# Side-chain swaps in a minibinder against a phage ABA sandwich domain

A glutamate on one strand of the target met three binder side chains at once in the starting model. The target was a phage ABA sandwich domain-containing protein from Bacillaceae, and the binder was an 88-residue minibinder. All structures and binding effects described here were computed, not measured.

Target sequence: MRECDINKLIAEKVLGLEVKYDNIVREGRRSGIPQYSRNIDYAWLVVEKLSKKSDFELTKDCDDSFFMCEFAFGLNKVFVGKADTAPAAICKAALSTVGIEIK

Starting binder: QDPRGLVKVRRIKVLFQEMARMGRVDQAIMDEVLRLADEVIEQSTDADVFHLLKHKVRVYGAPFPGYAGEYDRIKARLDAKEQAAAAQ

Co-folded model of the target and the binder:
Amino acid sequence: MRECDINKLIAEKVLGLEVKYDNIVREGRRSGIPQYSRNIDYAWLVVEKLSKKSDFELTKDCDDSFFMCEFAFGLNKVFVGKADTAPAAICKAALSTVGIEIK
Amino acid sequence: QDPRGLVKVRRIKVLFQEMARMGRVDQAIMDEVLRLADEVIEQSTDADVFHLLKHKVRVYGAPFPGYAGEYDRIKARLDAKEQAAAAQ
Repeated sequence: MRECDINKLIAEKVLGLEVKYDNIVREGRRSGIPQYSRNIDYAWLVVEKLSKKSDFELTKDCDDSFFMCEFAFGLNKVFVGKADTAPAAICKAALSTVGIEIK
Repeated sequence: QDPRGLVKVRRIKVLFQEMARMGRVDQAIMDEVLRLADEVIEQSTDADVFHLLKHKVRVYGAPFPGYAGEYDRIKARLDAKEQAAAAQ
């Protein structure tokens, strides 16, 4: 799956934004879709939304080349994402919460 | 159900945190941690889950160093499982 598809899915499915022709549409205005999967500032908006109802953990062991992100809703719903960067790991875990698995 | 073992790994973290809040090791709680870890090791085939379990034991088990030998054995089993899964 391409990164542009990941960012569109994050905007639409995770953040609940209206997406039309590769743009976010709000009150008749159009803007580009943020690069949630590449920019930690945008990925953090995803964290802020999801962590209102879930426990969030982002980890990187210094000997590993990857980050792991977790969102846990109560005791029984645990979603994880693994990626080479923190924004990508956050986005993969976030998409998992809405039933979309990225490898 | 929990076929990957993610819920069990989450439970292990929660149980360690419960002992941390108590300020002491509780044998029944630690026995449950060790039992859940064994279940994940034996039942899961997911390398990412094995990695997460290693992390949870290392980080959240640290306040209870009397079990370091048990943690070392868990890590060795997980390292072997993770290596086998990566070879697939």

That glutamate, Glu57, belonged to an acidic patch with the target's Asp55 and Glu70. The binder's helix 1 reached this patch and the hydrophobic Val78 and Val80, while helix 3 ran across Met68 to the loop bearing Asp61, Asp64 and Phe66. Each variant was built on, and compared with, the best design so far, called the incumbent.

## 1. K56V

K56V in helix 3 was predicted to disfavor binding. The binder's Lys56 had formed salt bridges with the target's Glu57 and Glu70, whereas the short, uncharged valine made no lasting contact. Leaving two carboxylates without this partner probably explained the loss.

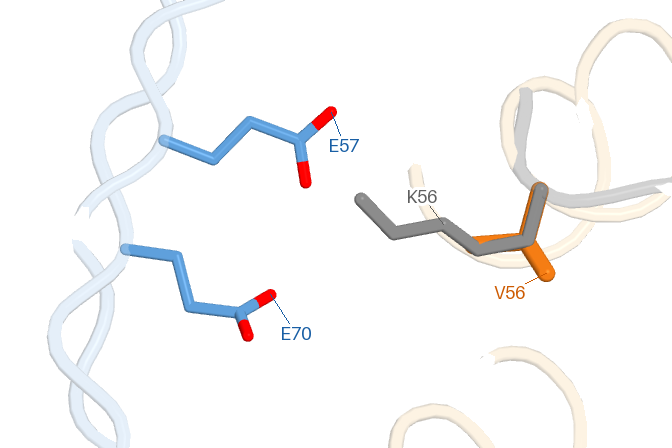
K56V beside Glu57 and Glu70, with the old side chain gray, the new one orange and target residues blue. Dashes in these pictures mark polar contacts in a single prediction; only those that persist from model to model count as bonds in the text.

## 2. R10Y

Swapped into helix 1, R10Y boosted predicted binding and became the incumbent. Arginine had formed a salt bridge with the target's Asp55 and packed against Asp55, Ala72 and Val78. Tyrosine hydrogen-bonded to Asp55, kept Ala72 and Val78, and added Leu75, which the binder's Val14 now touched too. A ring tipped with a hydroxyl seemed to suit this partly polar, partly greasy spot.

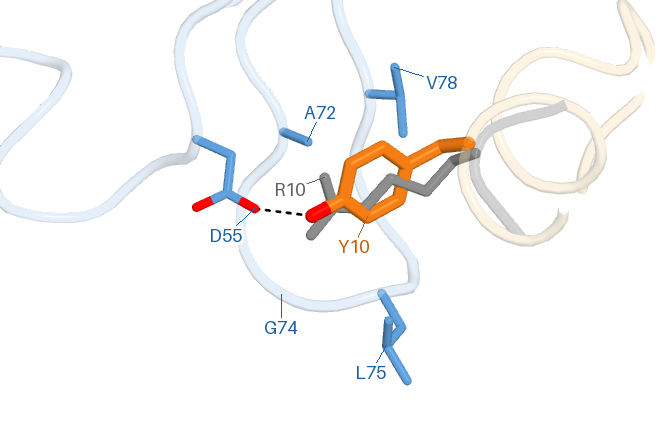
R10Y with the target's Asp55, Ala72, Gly74, Leu75 and Val78.

## 3. L6M

Relative to the incumbent, L6M in helix 1 sharply lowered predicted affinity. Leucine and methionine both rested on the target's Val78 and Val80, so the contacts did not explain the drop. Methionine's greater flexibility may have made it costlier to hold in place.

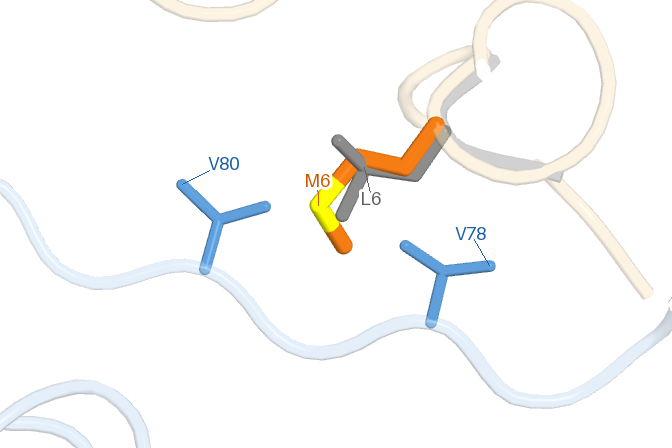
L6M beside the target's Val78 and Val80.

## 4. H51V

The binder with H51V in helix 3 was predicted to underperform the incumbent. Histidine had lain against the target's Phe66 and Met68, but valine reached only Phe66. The small, branched side chain was probably a poor substitute for a flat ring.

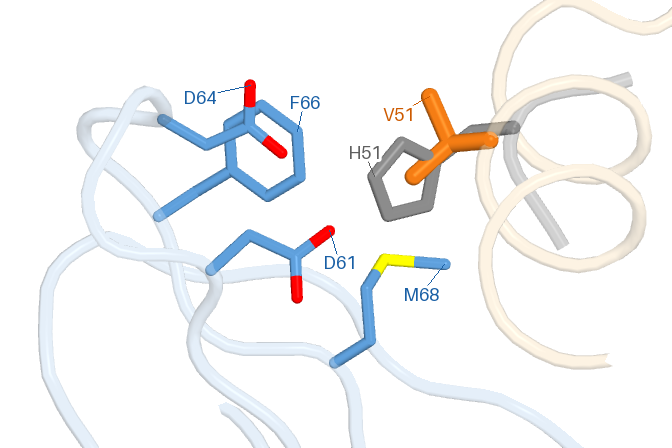
H51V with the target's Asp61, Asp64, Phe66 and Met68.

## 5. R11E

R11E in helix 1 was computed to be strongly affinity-reducing. Arginine's hydrogen bond to the target's Asn76 gave way to glutamate packing on Leu75. The binder's Val7 replaced Val14 against Leu75, and its His51 gained a hydrogen bond to Asp64. These gains apparently could not offset losing the Asn76 bond and bringing negative charge toward an acidic surface.

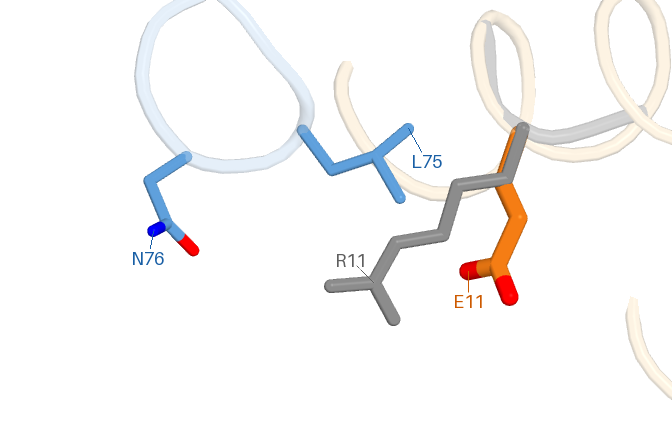
R11E beside the target's Leu75 and Asn76.

## 6. R11D

Given R11D, the model expected greatly diminished binding. Aspartate also lost the Asn76 bond and only grazed the target's Leu75, from which the binder's Tyr10 and Val14 both withdrew. Two acids of different length had fared alike, suggesting a need for arginine's charge, hydrogen bonding or both.

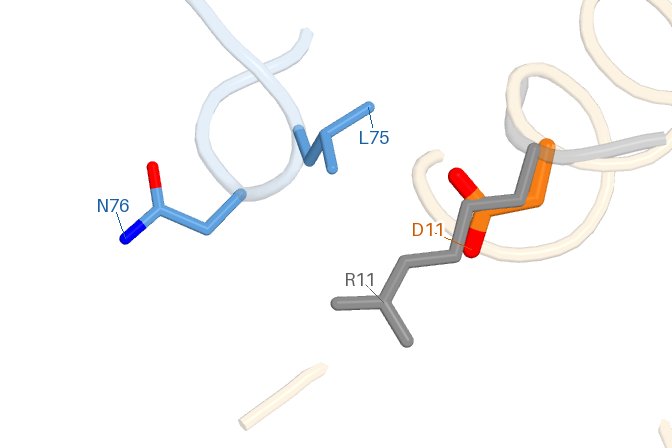
R11D beside the target's Leu75 and Asn76.

## 7. D48I

D48I in helix 3 disfavored binding in the prediction. Aspartate had packed on the target's Met68 and formed a salt bridge with Lys82. Isoleucine touched both but could not pair with the charge, and the binder's Leu52 lost Met68. Hydrophobic contact seemed a poor trade for this ion pair.

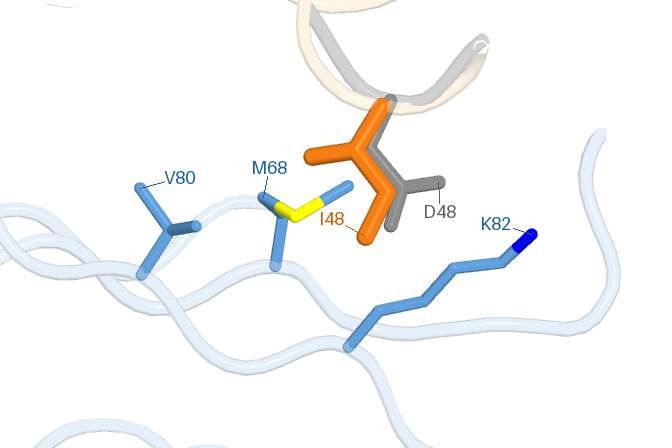
D48I with the target's Met68, Val80 and Lys82.

## 8. L6F

Introduced into the incumbent, L6F strengthened modelled binding and was carried forward with R10Y. Phenylalanine lay on the target's Val78 and Val80, as leucine had, and the binder's Val7 gained contact with Val78. All three residues tried at position 6 shared the same partners, so shape likely mattered, with a broad, rigid ring covering the valines best.

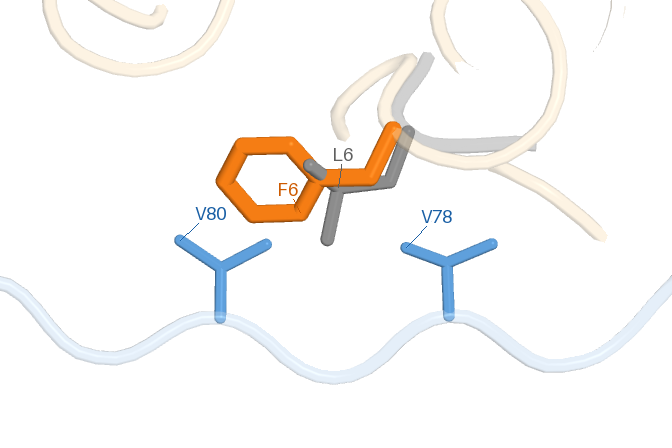
L6F beside the target's Val78 and Val80.

## 9. H55R

With the incumbent as the baseline, H55R in helix 3 lowered predicted affinity. Arginine kept histidine's packing on the target's Thr59 and added salt bridges to Glu57 and Asp61, but the binder's Tyr60 stopped packing on Glu57. The longer side chain may have crowded acids that already had partners.

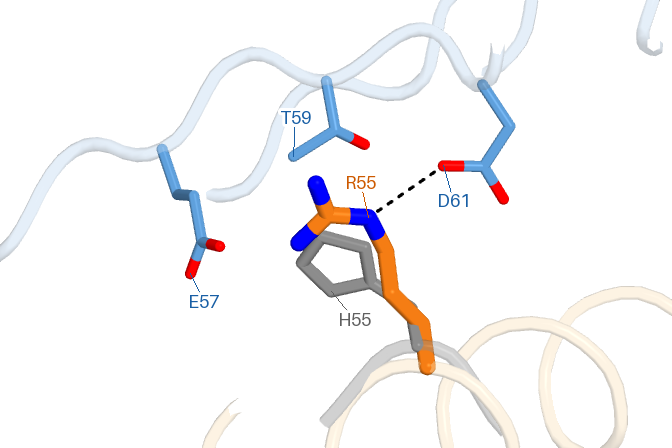
H55R with the target's Glu57, Thr59 and Asp61.

## 10. K56R

The K56R variant fell short of the incumbent in predicted binding. Arginine preserved both salt bridges, to the target's Glu57 and Glu70, and the binder's His51 and His55 gained hydrogen bonds to Asp64 and Asp61. However, the binder's Leu52 lost its packing on Glu70 and Val80, as did Tyr60 on Glu57. Together with K56V, this suggested a need for positive charge on a slender side chain.

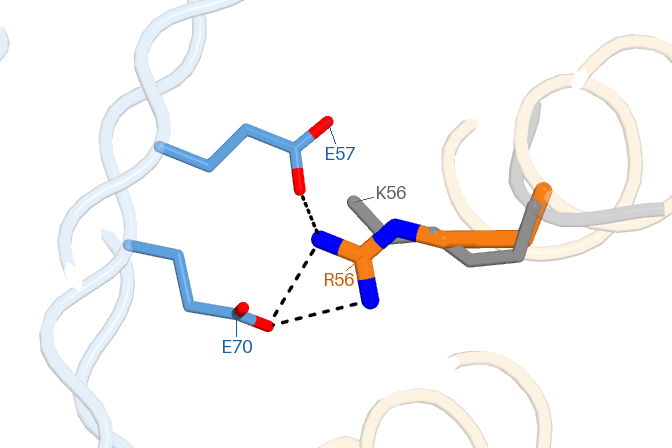
K56R beside the target's Glu57 and Glu70.

## 11. L53A

L53A in helix 3 was classed as affinity-enhancing by the model and joined R10Y and L6F in the incumbent. Neither leucine nor alanine made sustained contact with the target. The binder's His51 gained a hydrogen bond to Asp64, while its Leu52 lost Val80. Any benefit was presumably indirect, perhaps from helix 3 settling differently.

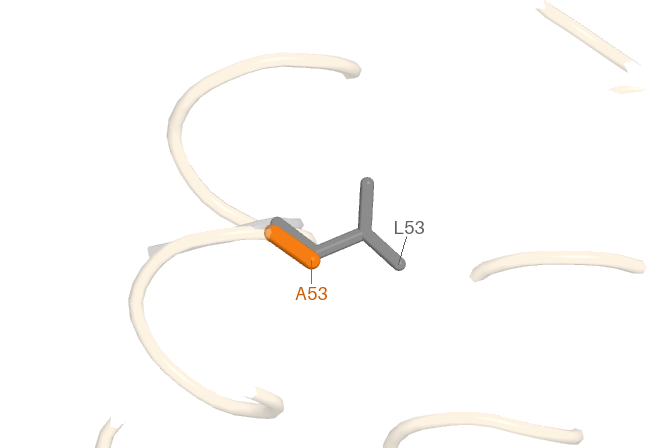
L53A, with no target residue near enough to draw.

## 12. R4A

Given R4A, in the loop before helix 1, the model expected essentially unaltered binding, and the incumbent stayed. Arginine had only brushed the target's Glu101, and alanine had no stable partner. The binder's Gln1 gained a hydrogen bond to the target's Val80 backbone and Leu52 regained Val80, without evident benefit.

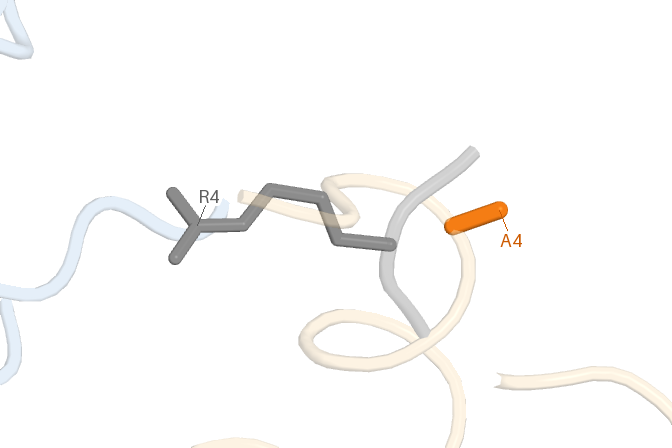
R4A, with the old binder laid onto the new pose and no target residue near enough to draw.

## 13. V7W

V7W in helix 1 worked against predicted binding. Valine had touched the target's Asn76 and Val78, whereas tryptophan kept only Asn76. The large ring perhaps could not fit where valine had nestled.

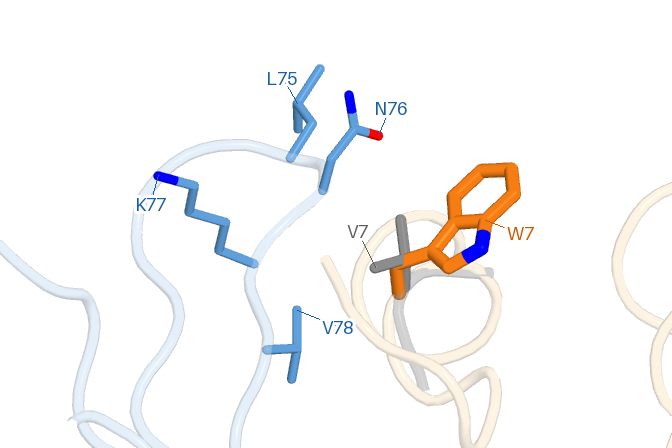
V7W with the target's Leu75, Asn76, Lys77 and Val78.

## 14. H51R

Swapped into the incumbent, H51R severely impaired modelled binding. Histidine by now hydrogen-bonded to the target's Asp64 and packed on Phe66. Arginine kept Phe66 and formed a salt bridge with Asp64, but the binder's Leu52 lost Met68. Disturbed packing may have contributed, though the contacts hardly accounted for so large a drop.

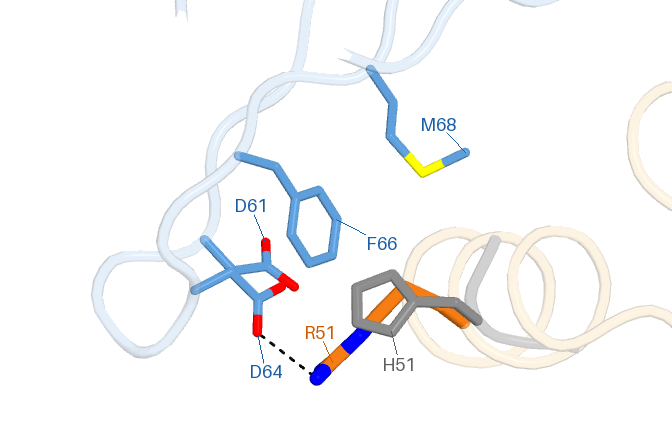
H51R with the target's Asp61, Asp64, Phe66 and Met68.

## 15. H51Q

Against the same baseline, H51Q reduced predicted affinity. Glutamine stayed on the target's Phe66 but hydrogen-bonded to Lys82 instead of Asp64. The binder's Asp48 lost Met68, and its Leu52 lost Glu70. Valine, arginine and glutamine had all touched Phe66, so histidine's advantage plausibly lay in its compact, polar ring.

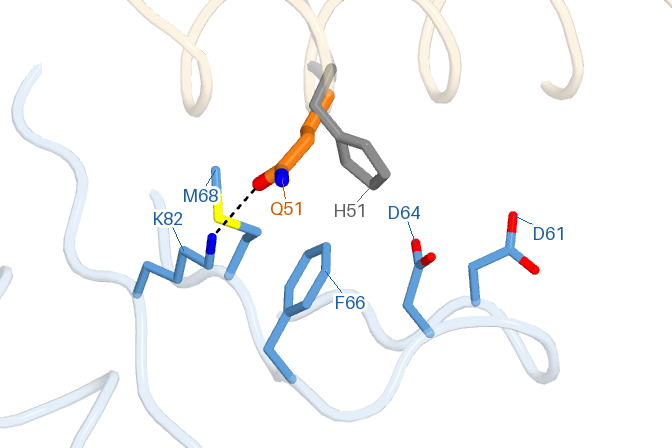
H51Q with the target's Asp61, Asp64, Phe66, Met68 and Lys82.

## 16. K13E

The binder with K13E in helix 1 trailed the incumbent badly in predicted binding. Lysine had bridged the target's Asp55 and Glu57, while glutamate put a like charge near Glu57 and Glu70. Packing also lapsed between the binder's Tyr10 and Asp55, and between its Leu52 and both Met68 and Glu70. Repulsion probably loosened both helices.

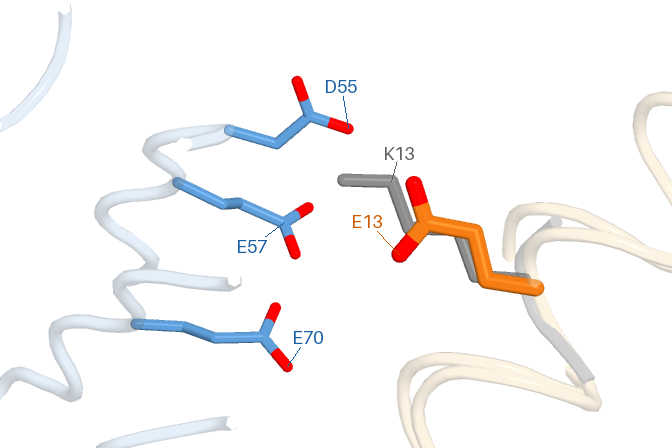
K13E with the target's Asp55, Glu57 and Glu70.

## 17. R4F

R4F was computed to be roughly affinity-neutral and was not kept. Phenylalanine gave up the faint touch on the target's Glu101 and found no replacement. As with alanine, the binder's Gln1 and Leu52 picked up Val80.

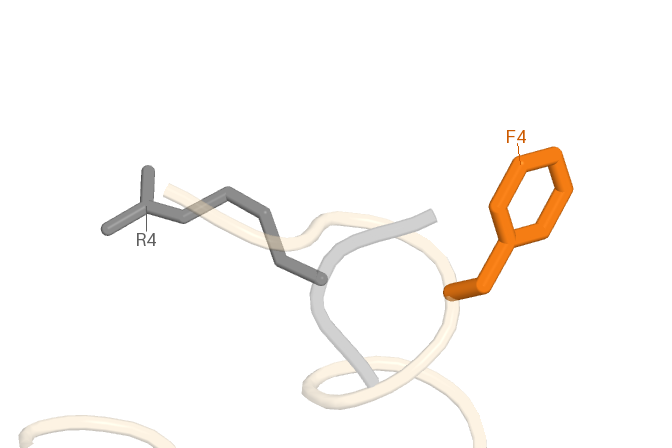
R4F, with the old binder laid onto the new pose and no target residue near enough to draw.

## 18. R4L

Given R4L, expected binding was about the same, leaving the incumbent in place. Leucine likewise lost the target's Glu101, and the binder's Leu52 again reached Val80. Three tolerated replacements suggested that position 4 lay outside the working interface.

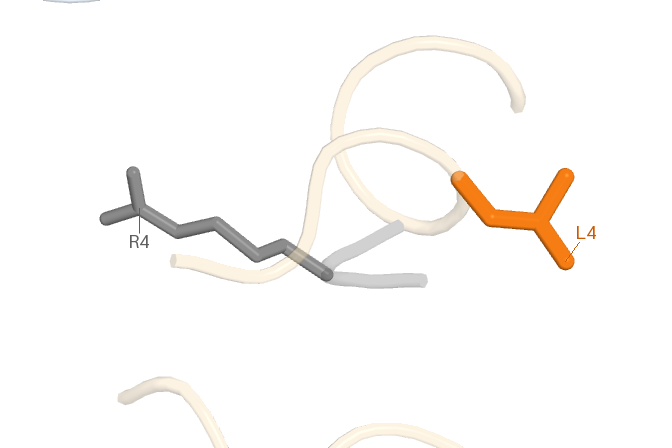
R4L, with the old binder laid onto the new pose and no target residue near enough to draw.

## 19. Y60N

Y60N in helix 3 strongly disfavored predicted binding. Tyrosine had both packed on and hydrogen-bonded to the target's Glu57, but asparagine held no contact. The binder's His55 also lost its bond to Glu57, and its Leu52 left Glu70. Asparagine was probably too short to support this network.

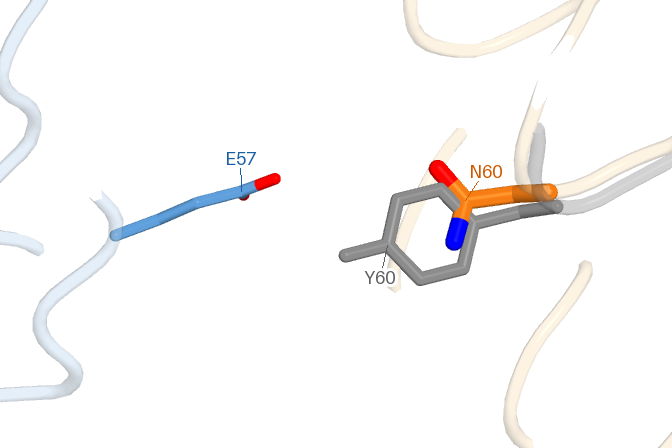
Y60N beside the target's Glu57.

## What the predictions favored

The best design carried L6F, R10Y and L53A. It was predicted to bind far better than the start, with a confidently modelled interface.

Final binder: QDPRGFVKVYRIKVLFQEMARMGRVDQAIMDEVLRLADEVIEQSTDADVFHLAKHKVRVYGAPFPGYAGEYDRIKARLDAKEQAAAAQ

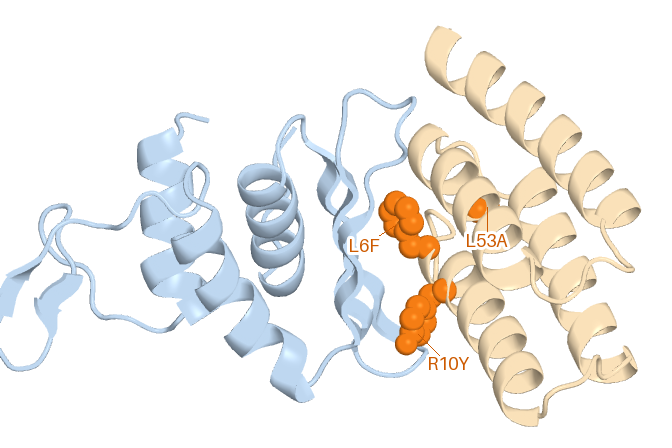
The final complex, with the target pale blue, the binder pale orange and side chains that differ from the start as orange spheres.

On helix 1, the predictions favored aromatic rings in two places: Phe6 over the target's Val78 and Val80, and Tyr10 between its Asp55 and Leu75. Beside them, they preferred a small Val7 and arginine over an acid at position 11.

Around the target's Glu57, they favored the binder's Lys13 and Lys56 for charge, with His55 and Tyr60 for hydrogen bonds and packing. Helix 3 also did best with Asp48 facing the target's Lys82 and His51 against its Asp64 and Phe66. The binder's Leu52 and Arg58 contributed contacts but were never varied. Away from the interface, alanine was preferred to leucine at 53, and position 4 was permissive.

The predictions argued against acids at 11 or 13, methionine at 6, tryptophan at 7, and losing the charge at 48 or 56 or the long ring at 60. They also disfavored arginine at 51, 55 and 56 despite its salt bridges, suggesting that this acidic surface rewarded positive charge only where the side chain also fitted.